# Pairing with an exposed strand: a minibinder for a PrcB C-terminal domain

An exposed β-strand poses a double problem. Its backbone offers hydrogen bonds that almost any extended peptide could make, so selective recognition must come from the side chains alongside. On the PrcB C-terminal domain-containing protein from Sediminicola luteus, a largely aliphatic strand lay between acidic loops and beside the target's C-terminal segment. All structures and binding effects described here were model predictions and should not be taken as experimental findings.

Target sequence: MTACPSQKTVLNMQNDSTRPQLLTKLVCDQYGGPSDAQILIIEEESALKTFFTGVNKMRKPGIGIPNVDFSKEMIVVQCNGEKNGPAQVSLEVDEMNADEIILVQKERKTEAMGVTVMTQSFCVYKMPKTKRQIRFEKLP

Starting binder, 67 residues: GLVAEVEIPVKVDGKPGIVKVRVLRDKYNPNLVEIIYINEDGKIVLRIWMNLSEEELRKLIAFLRSQ

Here is the predicted structure of the unmutated complex.
């Protein structure tokens, strides 16, 4: 074991037990999202309702709108736009410090051979409300 | 980095607000755009991040100004 004890002692804020899950996935679907790729940050209920009105336009029954306390939380929506085939995409925290949260889109390649179905997928996440600046690596 | 920013007065549901359109260009995201809706109370309601071509950006700004 070559880990330096002094470095672990100095990392009084980077102990393993102090890495809370920042993003909580609430709902994902392959259909109903906007046709253009985009990421939304929603900070009020009215915008969340508007998003799900769009998602549910052609859907019966509609997808339930998640219960969110916007005094403490906010919503991040990853919208992949129109794609040929199912999207295997997740949003993850790449880096976090006192001033910034950097989010990254992870795309998982599937065997996609011969897939002809068009999708407009999206995923809705919640996270704690933050004064940190949110930034994104490589938008779709 | 931030290349340009425009504030456009708008009305949403009959109430005044502001849309900020921010161009955030770098070598790998030459057309990165952030669109921020700020309501009449000065609070950010929604932020949108997307890649827009210069033509798409011009059309967006023209559309917002016509509202």
């Amino acid at each position: 074991m070559t880990a330096c004890p002094s470095q672990k002692t100095v990392l009084n804020m980077q102990n393993d037990s102090t890495r809370p899950q920042l993003l909580t996935k609430l709902v994902c679907d392959q259909y109903g999202g906007p046709s253009d790729a985009q990421i939304l940050i929603i900070e009020e209920e009215s915008a969340l309702k508007t998003f799900f009105t769009g998602v549910n336009k052609m859907r019966k029954p509609g997808i339930g709108i998640p219960n969110v306390d916007f005094s403490k939380e906010m919503i991040v929506v990853q919208c992949n736009g129109e794609k040929n085939g199912p999207a295997q995409v997740s949003l993850e925290v790449d880096e976090m410090n006192a001033d910034e949260i950097i989010l990254v889109q992870k795309e998982r390649k599937t065997e996609a051979m011969g897939v002809t179905v068009m999708t407009q997928s999206f995923c809705v996440y919640k996270m704690p409300k933050t004064k940190r600046q949110i930034r994104f690596e490589k938008l779709p | 980095g931030l290349v340009a920013e425009v504030e456009i007065p708008v009305k949403v549901d009959g109430k005044p607000g502001i849309v900020k359109v921010r161009v955030l260009r770098d070598k790998y995201n030459p057309n990165l755009v952030e669109i921020i809706y700020i309501n009449e109370d000065g609070k950010i309601v929604l932020r949108i991040w997307m890649n827009l071509s210069e033509e798409e950006l011009r059309k967006l700004i023209a559309f917002l100004r016509s509202q």

The binder's fourth strand paired with the target through backbone hydrogen bonds, from V45 to target E43, R47 to target I41 and W49 to target I39. Each variant was compared with the parent sequence, meaning the best design up to that point.

## The middle of the paired strand

The first variant was W49T. Besides its backbone bond, the binder's tryptophan rested against target F136. Predicted binding was essentially unaffected, and the parent sequence was retained. Threonine kept both interactions, which suggested that a large aromatic ring was dispensable here.

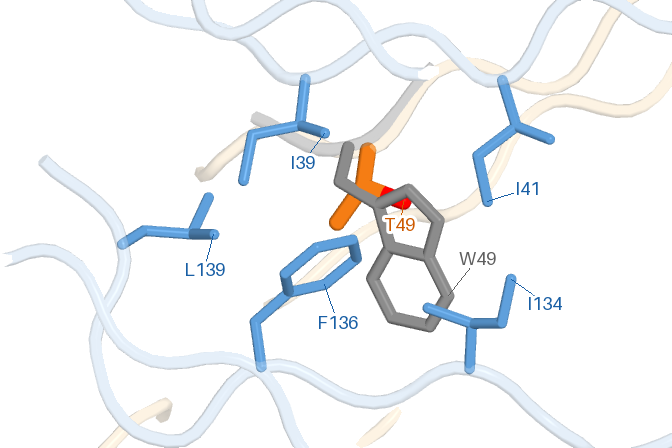
W49T near target I39, I41 and F136, with the old side chain in gray, the new one in orange and target residues in blue. These views use one predicted model apiece and draw its polar contacts as dashes; the text counts only contacts that most of the models share.

L46D replaced a binder leucine that lay against target L40. Predicted binding after this substitution was far weaker, and the variant could not be placed reliably on the target. Aspartate probably paid a heavy price for shedding water beside a hydrocarbon surface that offered its charge no partner.

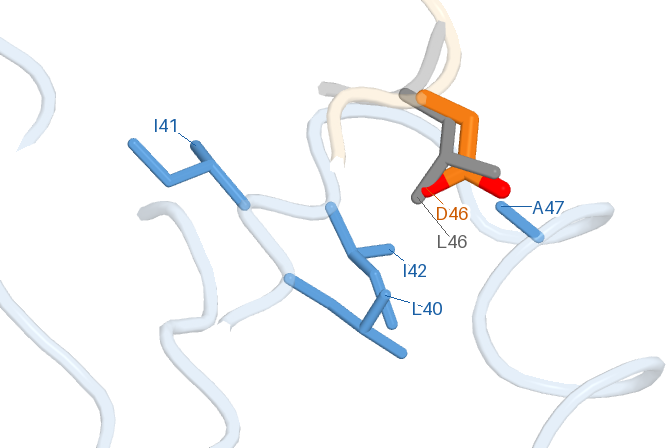
L46D, overlaid on the parent's pose, near target L40, I41 and I42.

L46T+R47V altered the same leucine and the adjacent arginine, which lay along target I41 and formed a salt bridge with target E43. The pair was predicted to be strongly destabilizing for binding, and no dependable binding geometry emerged. Both new side chains suit β-strands, so lost hydrophobic contact or lost charge was a likelier cause than backbone preference, although the two substitutions could not be separated.

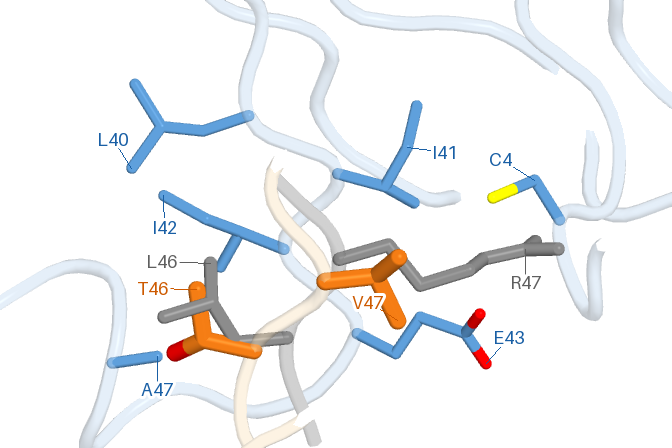
L46T+R47V near target L40, I41, I42 and E43.

## The strand's end and the residue facing target I41

In M50Q+N51Q, the outgoing methionine had touched target Q38, and the asparagine had hydrogen-bonded to the backbone of target P140. Modelled binding improved, and this variant became the parent sequence. Q50 formed a hydrogen bond with target D36, Q51 kept the bond to P140, and binder Y28 came against target R135, while the R47 salt bridge was lost. Long, neutral amides plausibly suited this polar end of the site, though neither could be credited alone.

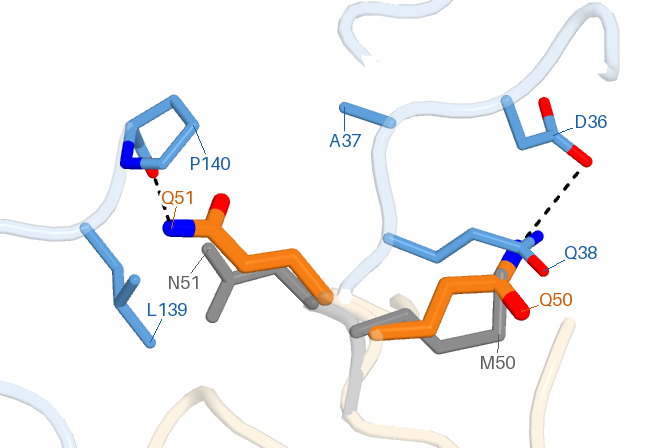
M50Q+N51Q near target D36, Q38 and P140.

R47E+Q51R changed two residues that bonded to the target's backbone, at I41 and P140 respectively. In silico, the pair lowered affinity sharply and left the complex without a well-defined arrangement. Glutamate at 47 may have been repelled by target E43, but the new arginine at 51 could also have contributed.

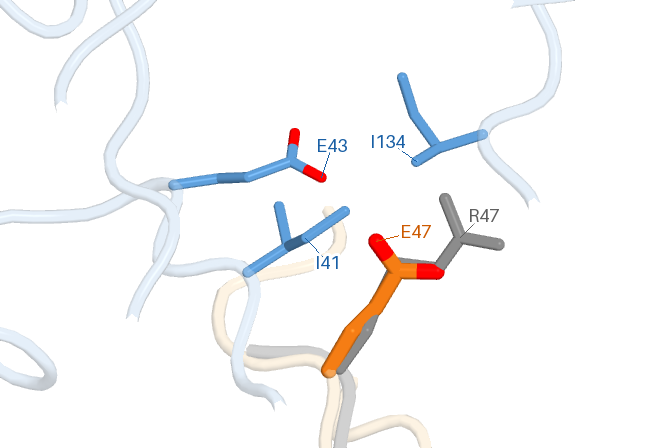
R47E, overlaid on the parent's pose, near target I41, E43 and I134.

R47Q was then examined alone, at the residue whose backbone paired with target I41. Predicted binding was greatly diminished, and the binder found no convincing position. Glutamine could in principle make the same backbone bond, so the loss pointed to the arginine side chain, perhaps its combination of reach and positive charge near an acidic loop.

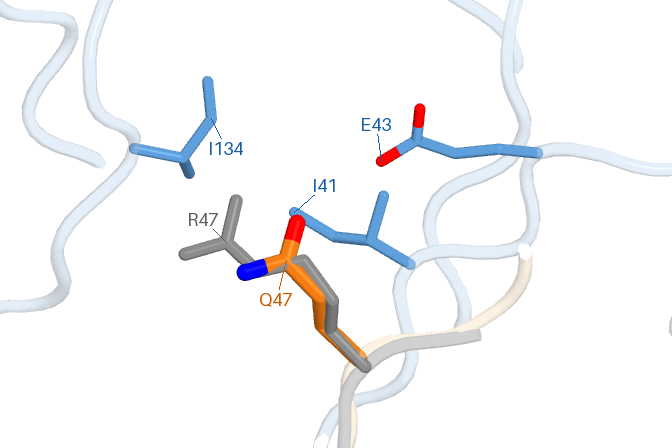
R47Q, overlaid on the parent's pose, near target I41, E43 and I134.

## The aliphatic surface and its borders

L46V+Q50N shortened two binder side chains: the leucine, now against target L40 and I42, and the glutamine bonded to target D36. Computed binding was weaker afterwards. V46 still reached both aliphatic residues, but N50 only grazed target D36 and A37. Binder D26 and R47 gained salt bridges to target R135 and E43, and Y28 met target E137, yet these did not compensate. The lost hydrogen bond or a looser fit at 46 may have been responsible.

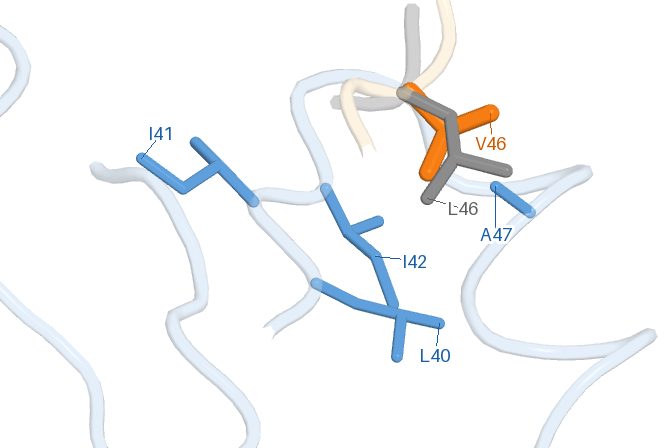
L46V near target L40, I41 and I42.

I44L+V45A involved a binder loop residue that brushed target E43 and a strand residue that bonded to E43's backbone while touching target E44. The prediction was destabilizing for binding. L44 made fuller contact with E43, A45 kept the valine's interactions, and binder N39 gained a hydrogen bond to target E44. These contacts did not explain the decline.

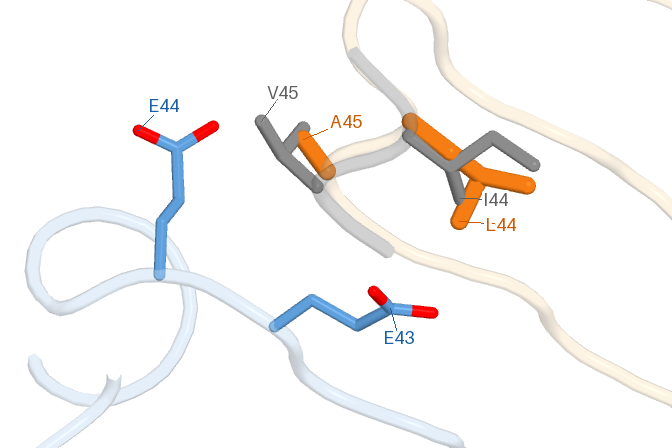
I44L+V45A beside target E43 and E44.

V12K+W49I combined a first-strand position that had no persistent target contact with the tryptophan, which in this parent touched target I39, I41 and F136. Modelled binding improved over the parent sequence, and both substitutions were carried forward. I49 kept the backbone bond and the F136 contact, while K12 had no steady partner. Binder R47 settled against target I41, and I48 gained contact with target L40 as L46 lost it. A smaller residue at 49 may have let the strand reseat, but threonine had brought no gain, and the lysine's share was unknown.

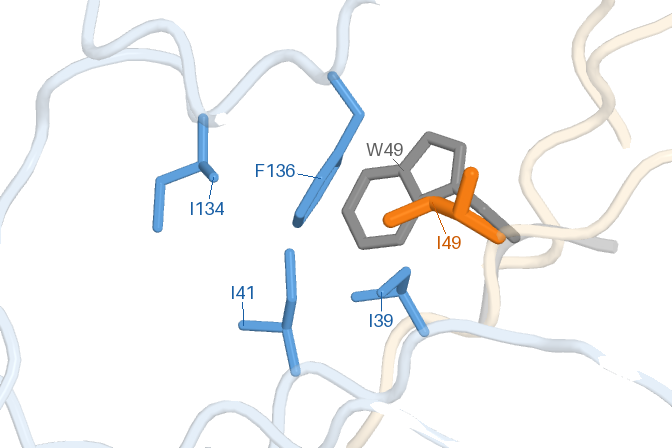
W49I near target I39, I41 and F136.

Y28S+R47F removed the loop tyrosine lying against target R135 and the arginine, which here both touched target I41 and formed a salt bridge with target E43. In silico, affinity fell steeply, and no trustworthy complex was obtained. Phenylalanine offered hydrophobic surface but no charge, so the result was consistent with a need for arginine, although losing the tyrosine ring may have added to it.

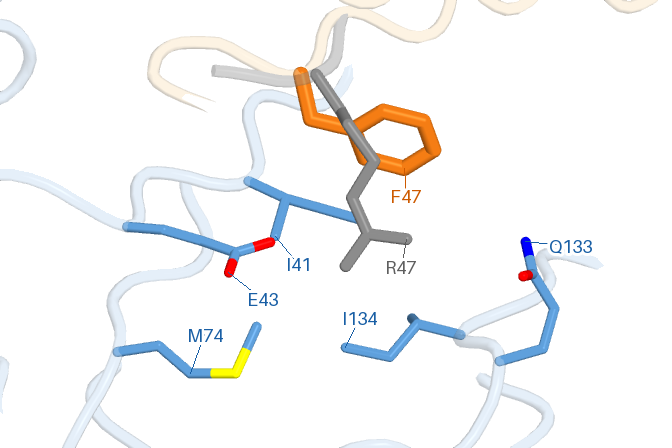
R47F, overlaid on the parent's pose, near target I41, E43 and I134.

Y28F+I49V trimmed a hydroxyl from the residue touching target R135 and one carbon from the residue touching target F136. Predicted binding was diminished. Both contacts survived, as did the backbone bond at 49, leaving no evident cause. Since tryptophan and threonine had performed alike at 49, size alone was an unlikely explanation.

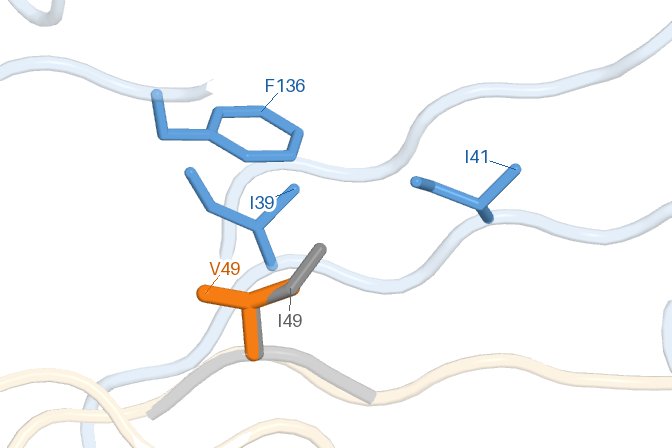
I49V near target I39, I41 and F136.

## The target's C-terminal segment and acidic loop

V23I+L32Q changed a second-strand valine with no lasting target contact and a third-strand leucine that only skimmed target F136. Computed binding was stronger, and the variant became the parent sequence. I23 remained out of steady contact, but Q32 and I49 now met target L139, and Q50 hydrogen-bonded to target Q38. Glutamine may have suited a partly exposed rim, though I23 could have helped from within the binder.

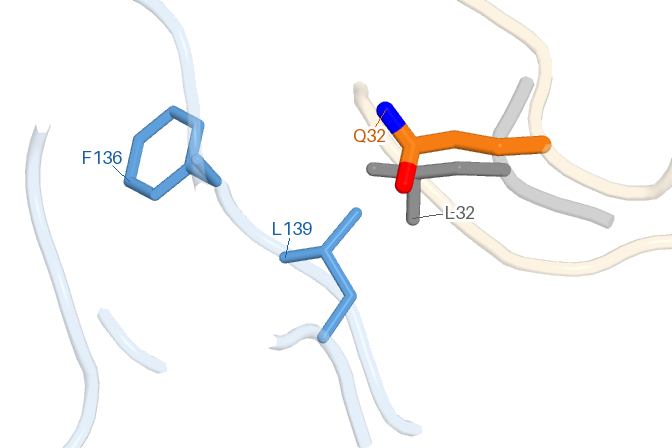
L32Q near target F136 and L139.

Q32E+R47F altered that glutamine, which rested on target L139, and the arginine engaging target I41 and E43. The pair was predicted to be severely destabilizing for binding, and the binder's placement became uncertain. R47F had now fared badly with two different partners, making it the likelier cause, although a carboxylate beside L139 may also have been unfavorable.

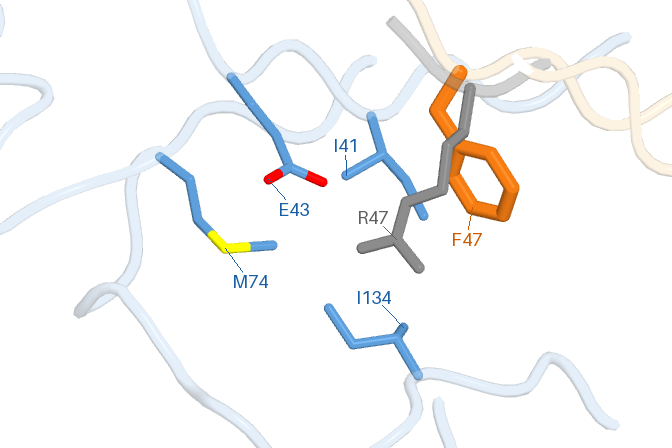
R47F, overlaid on the parent's pose, near target I41, E43 and M74.

K12E+I48L reversed the charge of a lysine in marginal contact with target E44 and reshaped the isoleucine lying on target Q38 and L40. Modelled binding deteriorated greatly. L48 kept both neighbors, and E12 had no stable partner. Binder L46 regained target L40 and Q32 bonded to the backbone of target F136, but Q32 and I49 both left target L139, and V45 lost its backbone bond to target E43. Repulsion from the acidic loop or the loss of β-branching at 48 could have loosened the pairing.

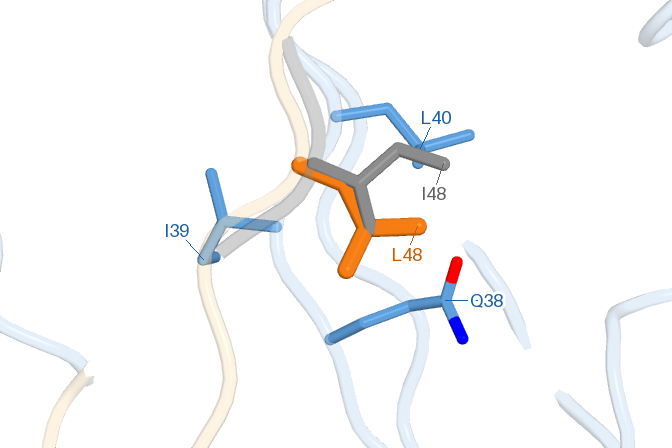
I48L near target Q38, I39 and L40.

V45S changed only the valine that bonded to the backbone of target E43 and touched target E44. In silico, it raised affinity, and it was carried forward. Serine preserved both interactions, while target E44 gained a salt bridge from binder K12 and a hydrogen bond from binder N39. A small, polar side chain probably left the carboxylate room to meet these partners. Alanine, tested only with I44L, had also admitted the N39 bond without a net benefit.

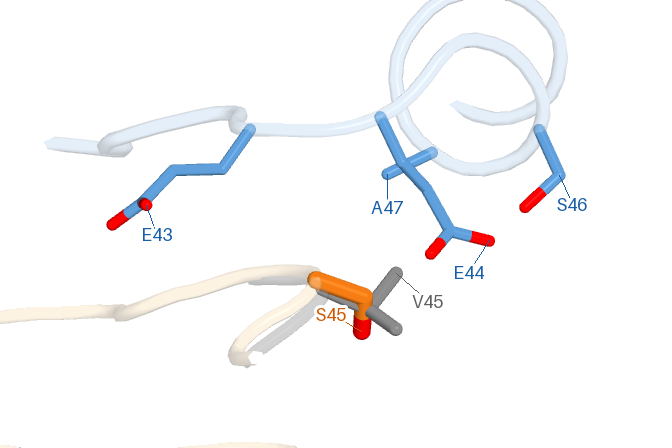
V45S beside target E43 and E44.

N29L+R47K replaced a loop asparagine that had no regular target contact and the arginine lying along target I41. Predicted binding was much diminished. K47 nevertheless kept the backbone bond and the I41 contact, and L29 reached target F136 and E137, so the contacts did not account for the loss. Positive charge without arginine's guanidinium group may have been insufficient, though an effect of N29L could not be excluded.

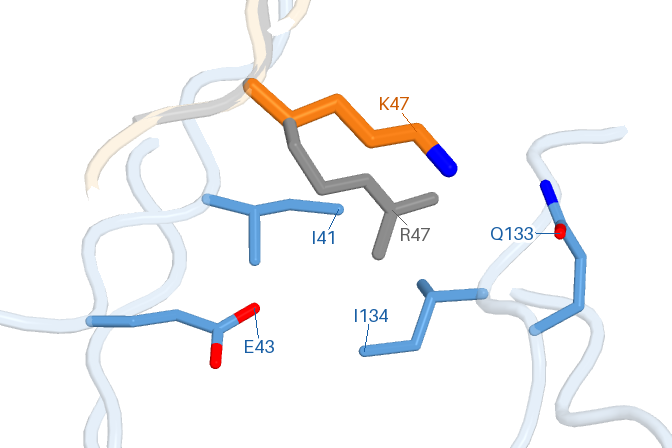
R47K near target I41, E43 and I134.

S45T+Q51W enlarged the serine beside target E43 and E44 and the glutamine that by now rested on target L139. Computed binding was far weaker. T45 kept the serine's contacts and W51 reached target A37, Q38 and K138, but target E44 lost both K12 and N39, and binder Q32 left target L139. Threonine, branched like valine, may have crowded E44, or the bulky tryptophan may have shifted the strand.

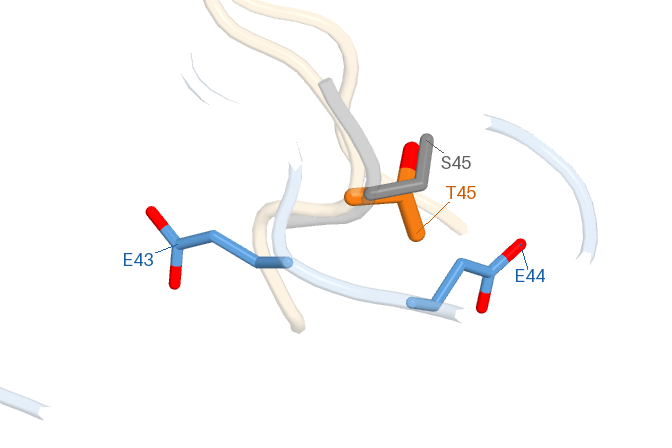
S45T beside target E43 and E44.

## What the site asked of a binder

The best design carried V12K+V23I+L32Q+V45S+W49I+M50Q+N51Q. Its interface was modelled with confidence, and its predicted binding was far better than that of the starting binder.

Final binder: GLVAEVEIPVKKDGKPGIVKVRILRDKYNPNQVEIIYINEDGKISLRIIQQLSEEELRKLIAFLRSQ

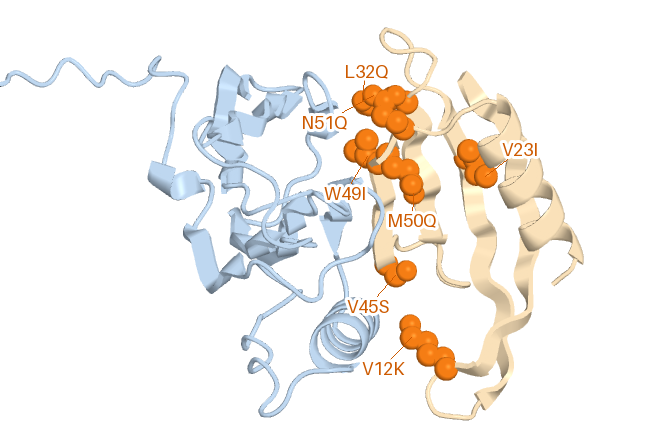
The final complex, with the target in pale blue, the binder in pale orange and side chains that differ from the start as orange spheres.

The predictions favored a strand whose positions 45, 47 and 49 paired with the backbone of target E43, I41 and I39. Arginine at 47 was the clearest preference: every variant lacking it fared far worse, even though its salt bridge came and went and was absent from the final model. Aliphatic side chains suited the middle of the site, with L46 on target I42, I48 on target Q38 and L40, and I49 on target F136, although position 49 tolerated some variety.

At the edges, the predictions favored polar residues. Serine at 45 accompanied the engagement of target E44 by binder K12 and N39. Glutamines at 32, 50 and 51 lay against target L139 and Q38, and Y28 against target R135, although these were tested only in paired substitutions. The clearest things to avoid were replacing R47 and placing a carboxylate at 46. Paired substitutions also argued, less firmly, against acid at 12, leucine at 48, threonine at 45 and large residues at 51.